Designing a nanobody against a Spirosoma RelE/ParE family toxin

The target is a RelE/ParE family toxin from a type II toxin-antitoxin system of Spirosoma. The site is a mostly helical surface with an adjoining strand, where hydrophobic side chains lie among acidic ones. The binder is a nanobody, numbered sequentially along its chain. None of these designs has been made or tested, so all structures and outcomes are computed.

Target: MAGSQKIIVTASAEADLQKIIEFLEENWSLELAIRFINSYYHKLDLIESMPGVGFLSLKDSKVRKVKIDKYNILCYEVSDETISILRILDTRSDPDSNPY

Starting nanobody: QVQLVESGGGSVQAGGSLRLSCAASGQSILTLDFGWFRQAPGKEREGVAALNALRGSTYYADSVKGRFTVSLDNAKNTVYLQMNSLKPEDTALYYCAASFTVYNLSLDNFNGSYWGQGTQVTVSA

A model of the two together, with the target as the first chain:
Amino acid sequence: MAGSQKIIVTASAEADLQKIIEFLEENWSLELAIRFINSYYHKLDLIESMPGVGFLSLKDSKVRKVKIDKYNILCYEVSDETISILRILDTRSDPDSNPY
Amino acid sequence: QVQLVESGGGSVQAGGSLRLSCAASGQSILTLDFGWFRQAPGKEREGVAALNALRGSTYYADSVKGRFTVSLDNAKNTVYLQMNSLKPEDTALYYCAASFTVYNLSLDNFNGSYWGQGTQVTVSA
């Protein structure tokens, strides 16, 4: 059975989450912050059950990407024992500045 | 910026109960994951319990399962640790900590972004 790997959220991804959540709560609303968090959880649930669901990064073939929502892309890597959540990047950012 | 203030510590005899509070300010508790940790003199800090408010998930160390319960009150922006059937080995400085949405709550891998100053719990025989 596939999907037995443990999801690990890296410090870099946690910092990305903090920035997004604080921005939404401070500049928009708690409701929008919660909606983002629920979308993030939904994608992690999907990744946990289907680790290969994300498309491969052209910059790093070990890294997969999946959209959380219109503005946010989640970057992750699958290994034998873990699924590492690496970054959450802005879909509107300059592609040359993105690590993946 | 999130600030966490613990309260509710004190001295009780074995078999007694205490409820610890972790009042958060600066951000809604619904956007955070919480952990309760404790450190006895001469020992390493250890995880006690964890809570994800949005998913309703809780986790407990084996040493406290069945005796301790985490809960929240969103209106007060506060997380609680109810401690029942207290034992002398529960004596420690108790901290609450918050982190941003780690998904797989684990007492071993909790990376707290914010920590309280702690509240002392002393359980006498």

Each trial substitutes binder residues in the incumbent, the best design so far, and is compared with it.

What does T31->S/F100->D/Y103->F do to the starting design? Predicted binding is greatly reduced, and the binder finds no reliable pose. Originally, T31 in CDR1 rests on target I21 and I37, while in CDR3, F100 covers target Q18, I21 and E22, and Y103 hydrogen-bonds to target D45 and E48. Removing hydrophobic surface and the tyrosine hydroxyl while adding negative charge could each do harm.

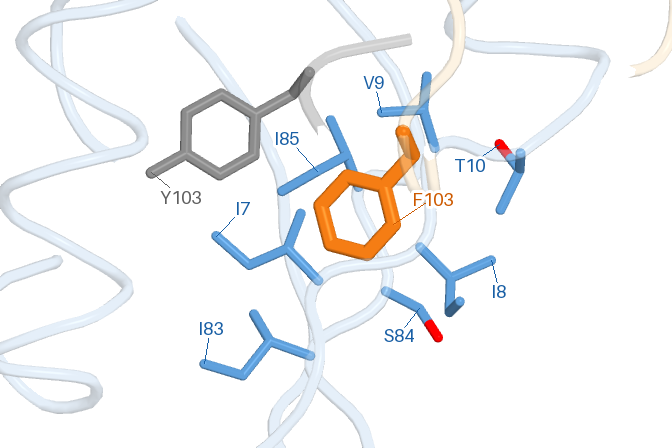
Y103->F, with the variant laid onto the earlier pose near target I7, V9 and I85; the old side chain is gray, the new one orange and target residues blue. Here and below, any dashes link polar atoms that lie close in one sampled model; the discussion ignores those that don't recur across predictions.

How does F100->L/N104->F in CDR3 fare? It is a poorer predicted binder. Of the target side chains F100 covered, leucine reaches only Q18. F104 leans against target I7 but cannot make the asparagine's hydrogen bond to that residue's backbone. Either loss may matter.

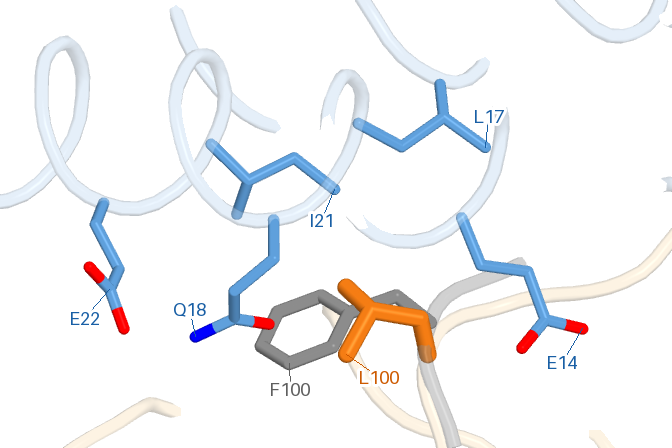
F100->L beside target E14, Q18, I21 and E22.

What follows from Q27->D/S28->D in CDR1? Predicted binding falls sharply. Binder Q27 only grazed the target, and D27 makes no lasting contact. S28 formed a backbone hydrogen bond with target E25, whereas D28 puts a negative charge beside that glutamate, so repulsion plausibly contributes.

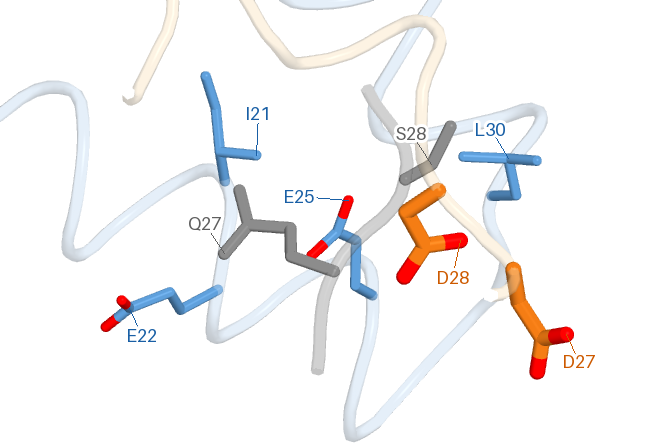
Q27->D/S28->D near target E22, E25 and L30.

What is the effect of T31->H/L54->W/V102->H? Predicted binding is reduced. In CDR2, L54 sat on target I34 and I37, but tryptophan lies over N38, Y41 and H42 and hydrogen-bonds to D45. H31 trades target I21 for I34, and H102 in CDR3 meets target E14 and Q18. The pose shifts and binder S28 loses its hold on target E25 and L30, suggesting that the larger side chains displace the binder.

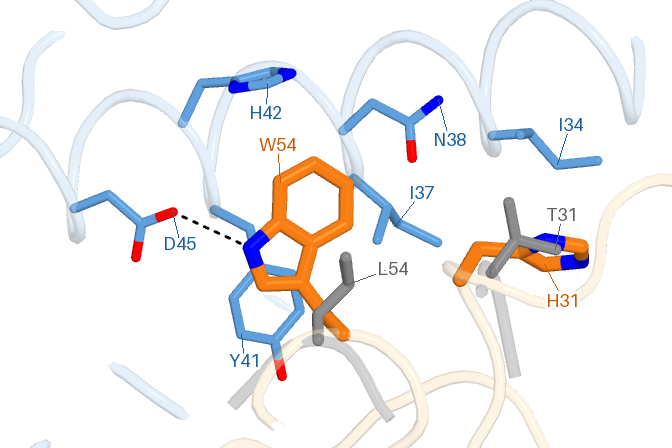
T31->H/L54->W near target I34, I37, N38 and Y41, with the old binder laid onto the new pose.

How does S28->V/Y103->W compare? It is a much poorer predicted binder, with no dependable pose. Valine adds a branched side chain where binder S28 approaches target E25 and L30. Tryptophan is bulkier than Y103 and lacks its hydroxyl for target D45 and E48. Either could spoil the fit.

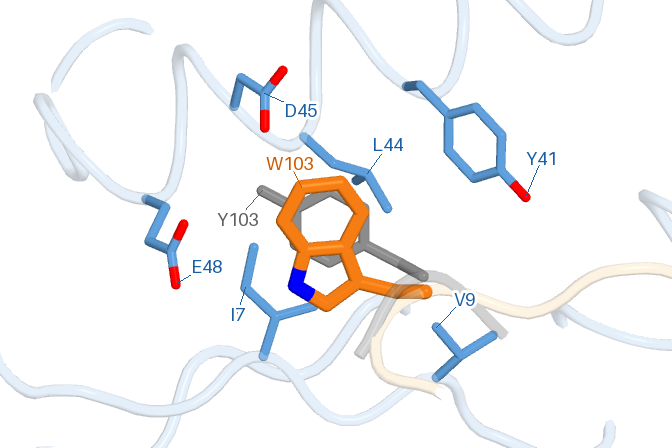
Y103->W among target I7, Y41, L44, D45 and E48.

What happens with F100->W/V102->W? Predicted binding is essentially unchanged. W100 keeps the backbone hydrogen bond to target E14 and still covers Q18, I21 and E22. W102, like the valine before it, only brushes the target. There appears to be room for larger rings here, but no reward.

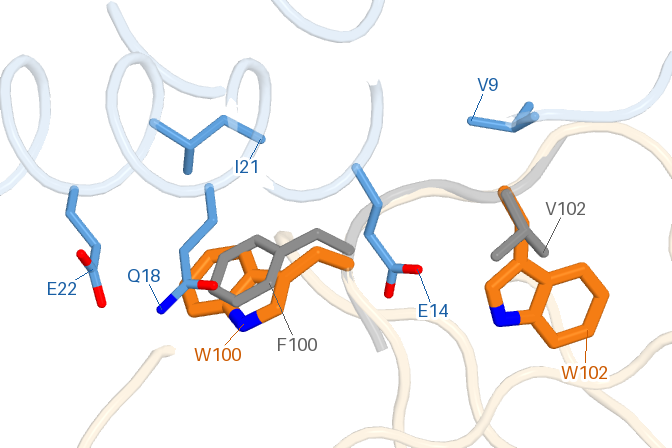
F100->W/V102->W near target V9, E14, Q18 and I21.

Where does N52->Y/S99->Y leave the design? Predicted binding is reduced. In CDR2, N52 hydrogen-bonded to target Y41, and its replacement has no steady partner. In CDR3, Y99 preserves the serine's hydrogen bond to target E14 and also lies against it. The lost bond to Y41 is the more visible cost, though crowding at 99 is possible.

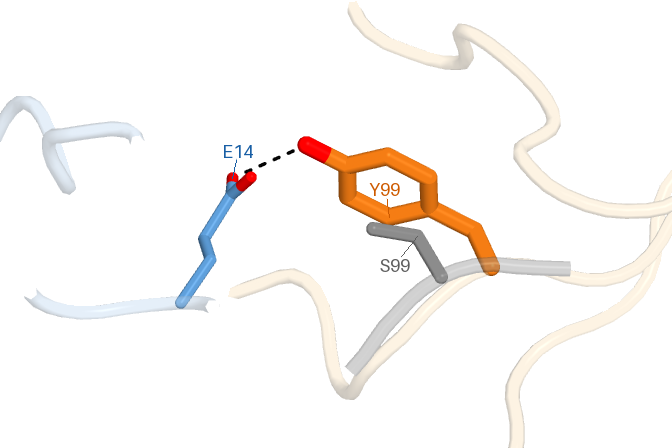
S99->Y beside target E14.

What comes of S99->V/Y103->R? The result is a poorer predicted binder. Valine gives up the hydrogen bond to target E14. R103 forms salt bridges with target D45 and E48 but leaves I7, and binder R55 in CDR2 loses its own bridge to D45. The arginines may compete for that aspartate.

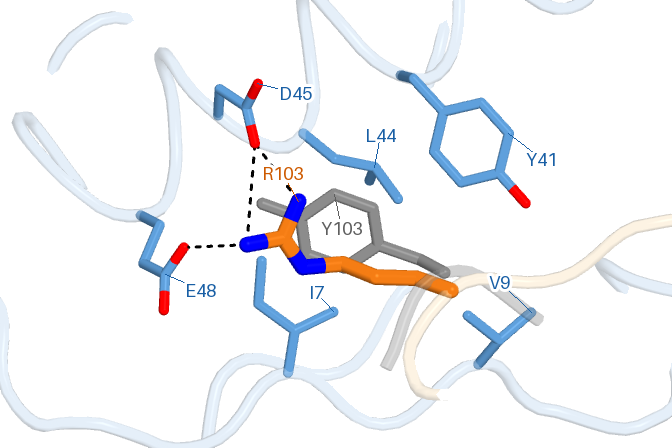
Y103->R among target I7, L44, D45 and E48.

How does D33->Y/S106->Y perform? Predicted binding stays about level. D33 in CDR1 only skimmed target Y41, and Y33 finds no stable contact. In CDR3, Y106 settles against target K6, which serine hardly reached, but binder N104 loses its hydrogen bond to the backbone of target I7. Gain and loss may cancel.

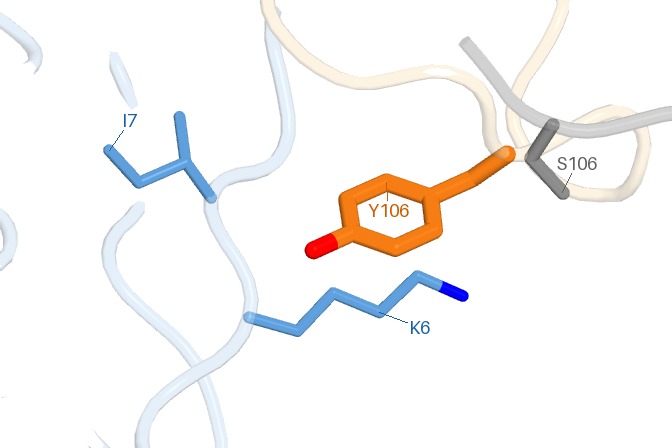
S106->Y beside target K6 and I7.

And D33->Y/L54->F? Predicted binding is reduced, although F54 keeps target I34 and I37 and adds N38 and Y41. Y33 again makes no steady contact. Since it was tolerated in the previous combination, suspicion falls on the ring at 54, but the contacts show no clear defect.

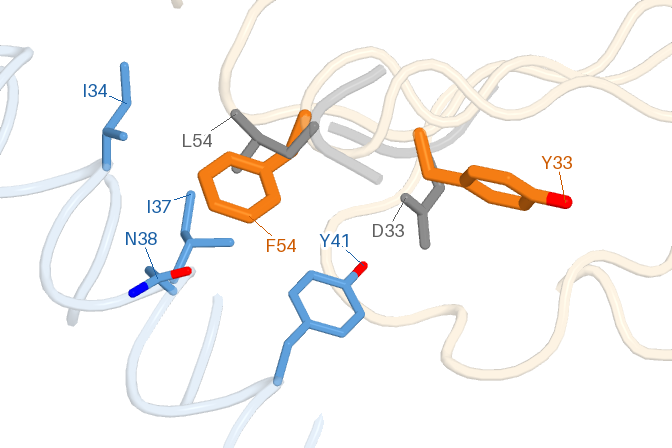
D33->Y/L54->F near target I34, I37, N38 and Y41.

What does S28->T/Y103->H/N111->D bring? A large drop in predicted binding, with no trustworthy pose. Threonine adds a branch near target E25, and histidine may be too short to reach target D45 and E48 as tyrosine does. D111 puts an acid at a CDR3 position that skirted target E14. Their effects cannot be separated.

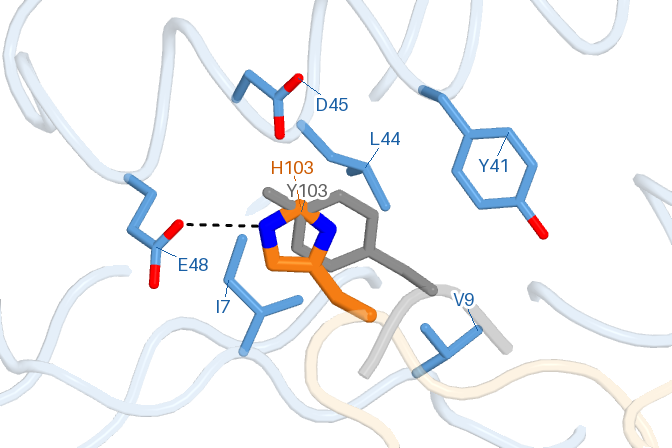
Y103->H among target I7, Y41, D45 and E48.

How does T101->L/S113->Y in CDR3 turn out? Predicted binding is improved, and this becomes the incumbent. T101 touched target I37, Y40 and Y41, while leucine lies against I21 and I37, a good chemical match for two isoleucines. Y113 contacts and hydrogen-bonds to target E14, which serine scarcely met. Binder Q27 and T31 gain hydrogen bonds to target Q18 and E25 respectively, while F100 leaves target I21 and E22. Either substitution could be responsible.

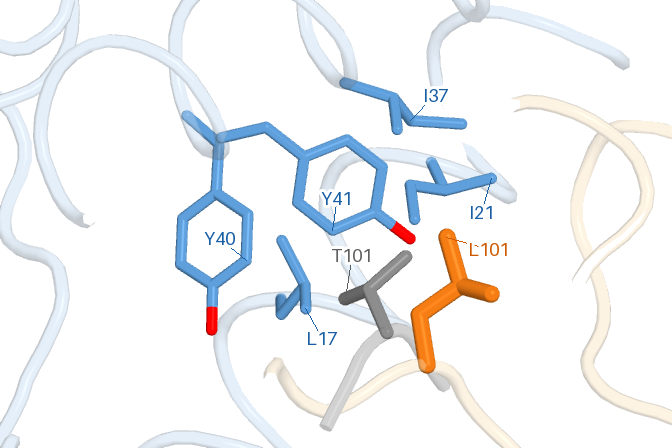
T101->L near target I21, I37, Y40 and Y41.

What does L54->N/L101->F do to this incumbent? Predicted binding is greatly reduced. N54 hydrogen-bonds to target N38 and touches Y41 but abandons I34. F101 spreads beyond the leucine's contacts to target L17, Y40 and Y41. A polar residue may suit the patch at I34 poorly, or the ring may be too bulky despite its wider reach.

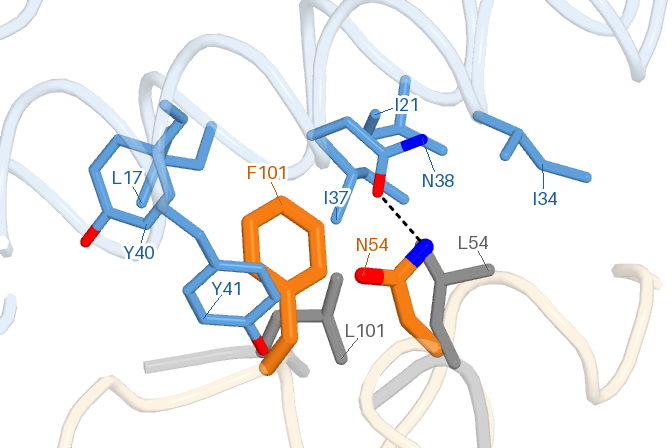
L54->N/L101->F near target I21, I34, I37, N38 and Y41.

How does S28->R/L54->W/Y113->W fare? It is a far poorer predicted binder. R28 makes a salt bridge with target E25 in place of the serine's backbone bond, W54 again leaves target I34, and W113 loses target E14. The pose shifts, breaking the hydrogen bond from binder N52 to target Y41. A complementary charge evidently does not make up for the disruption.

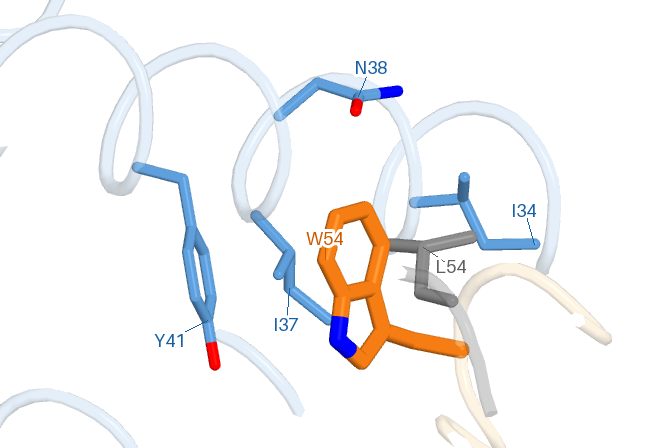
L54->W beside target I34, I37, N38 and Y41.

What is the outcome of S99->G/Y113->K? This is a better predicted binder and takes over as the incumbent. By now binder S99 has no steady target contact, and glycine has none either. K113 gives up the tyrosine's hydrogen bond and only grazes target E14. The contacts do not explain the gain, though positive charge near an acidic surface or a freer CDR3 backbone might.

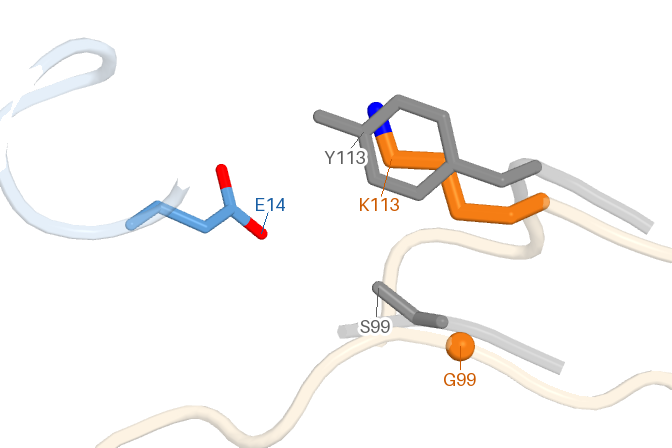
S99->G/Y113->K near target E14.

What results from L32->F/L54->I/N104->R? Predicted binding is improved, and all three substitutions are carried forward. I54 holds target I34 and I37 and adds Y41 while staying compact and aliphatic. R104 forms a salt bridge with target E48, which the asparagine only just reached. F32 in CDR1 brushes target Q18, where leucine had no regular contact. The first two are plausible sources of the gain, but neither is isolated.

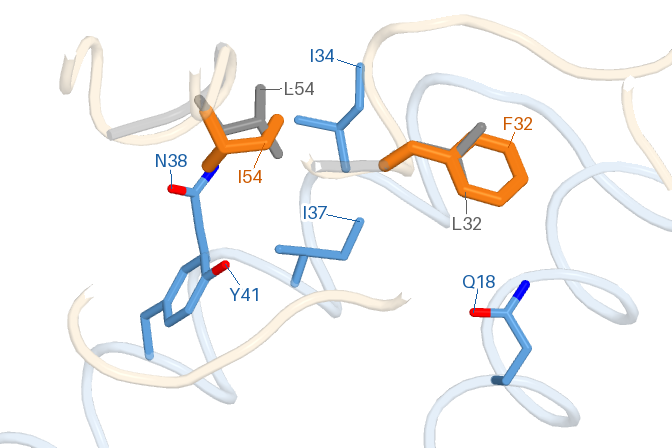
L32->F/L54->I near target Q18, I34, I37 and Y41.

How does I29->L/F100->P/V102->L compare? Predicted binding is about the same, so the incumbent stays. Position 29 in CDR1 makes no steady contact either way. P100 meets target E14 and Q18 just as F100 now does, suggesting that an aromatic ring is dispensable here. L102 gains a backbone hydrogen bond to target Y41, while binder N111 loses a hydrogen bond to target E14.

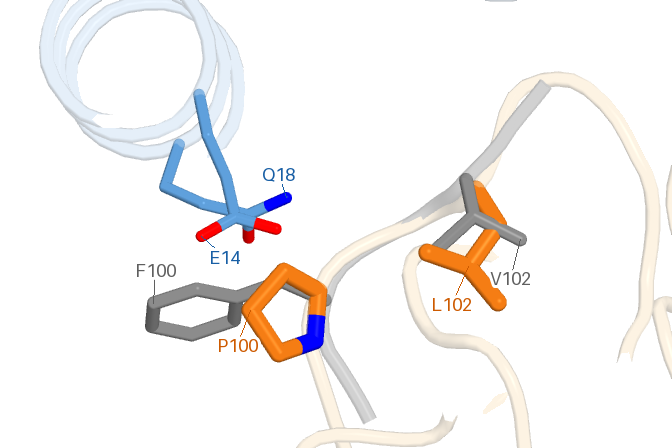
F100->P/V102->L near target E14 and Q18.

The best design overall carries L32->F/L54->I/S99->G/T101->L/N104->R/S113->K. It is a far better predicted binder than the start, with a confidently modelled interface.

Final nanobody: QVQLVESGGGSVQAGGSLRLSCAASGQSILTFDFGWFRQAPGKEREGVAALNAIRGSTYYADSVKGRFTVSLDNAKNTVYLQMNSLKPEDTALYYCAAGFLVYRLSLDNFNGKYWGQGTQVTVSA

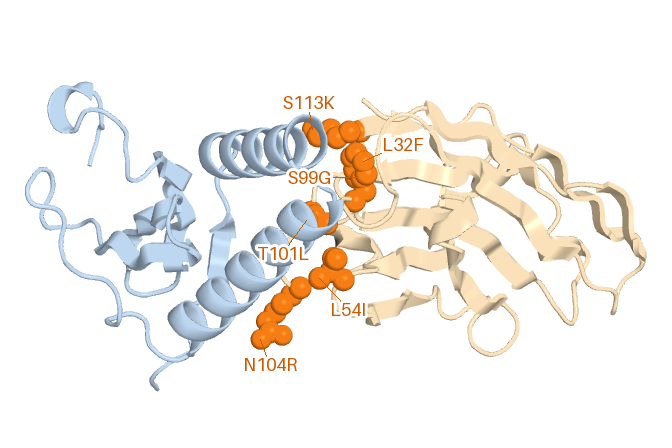
The final complex, with the target pale blue, the binder pale orange and side chains that differ from the start as orange spheres.

The predictions favor aliphatic side chains against the target's isoleucines: isoleucine or leucine at binder 54, over target I34 and I37, and leucine at 101, against target I37. Binder T31 and L30 complete this patch. Around it, they favor partners for the target's polar groups: Y103 for D45 and E48, R55 for D45, R104 for E48, N52 for Y41, N111 for E14, and Q27 and a small S28 for E25. Glycine at 99 with lysine at 113 is also favored, for less clear reasons.

The predictions argue against replacing binder S28 or Y103, placing an aromatic ring or asparagine at 54, and adding acids near the target's glutamates. Every such variant is a poorer predicted binder, although each carries other substitutions too. Binder positions 100 and 102 accept some quite different side chains without gain, and extra contacts or salt bridges do not reliably improve predicted binding.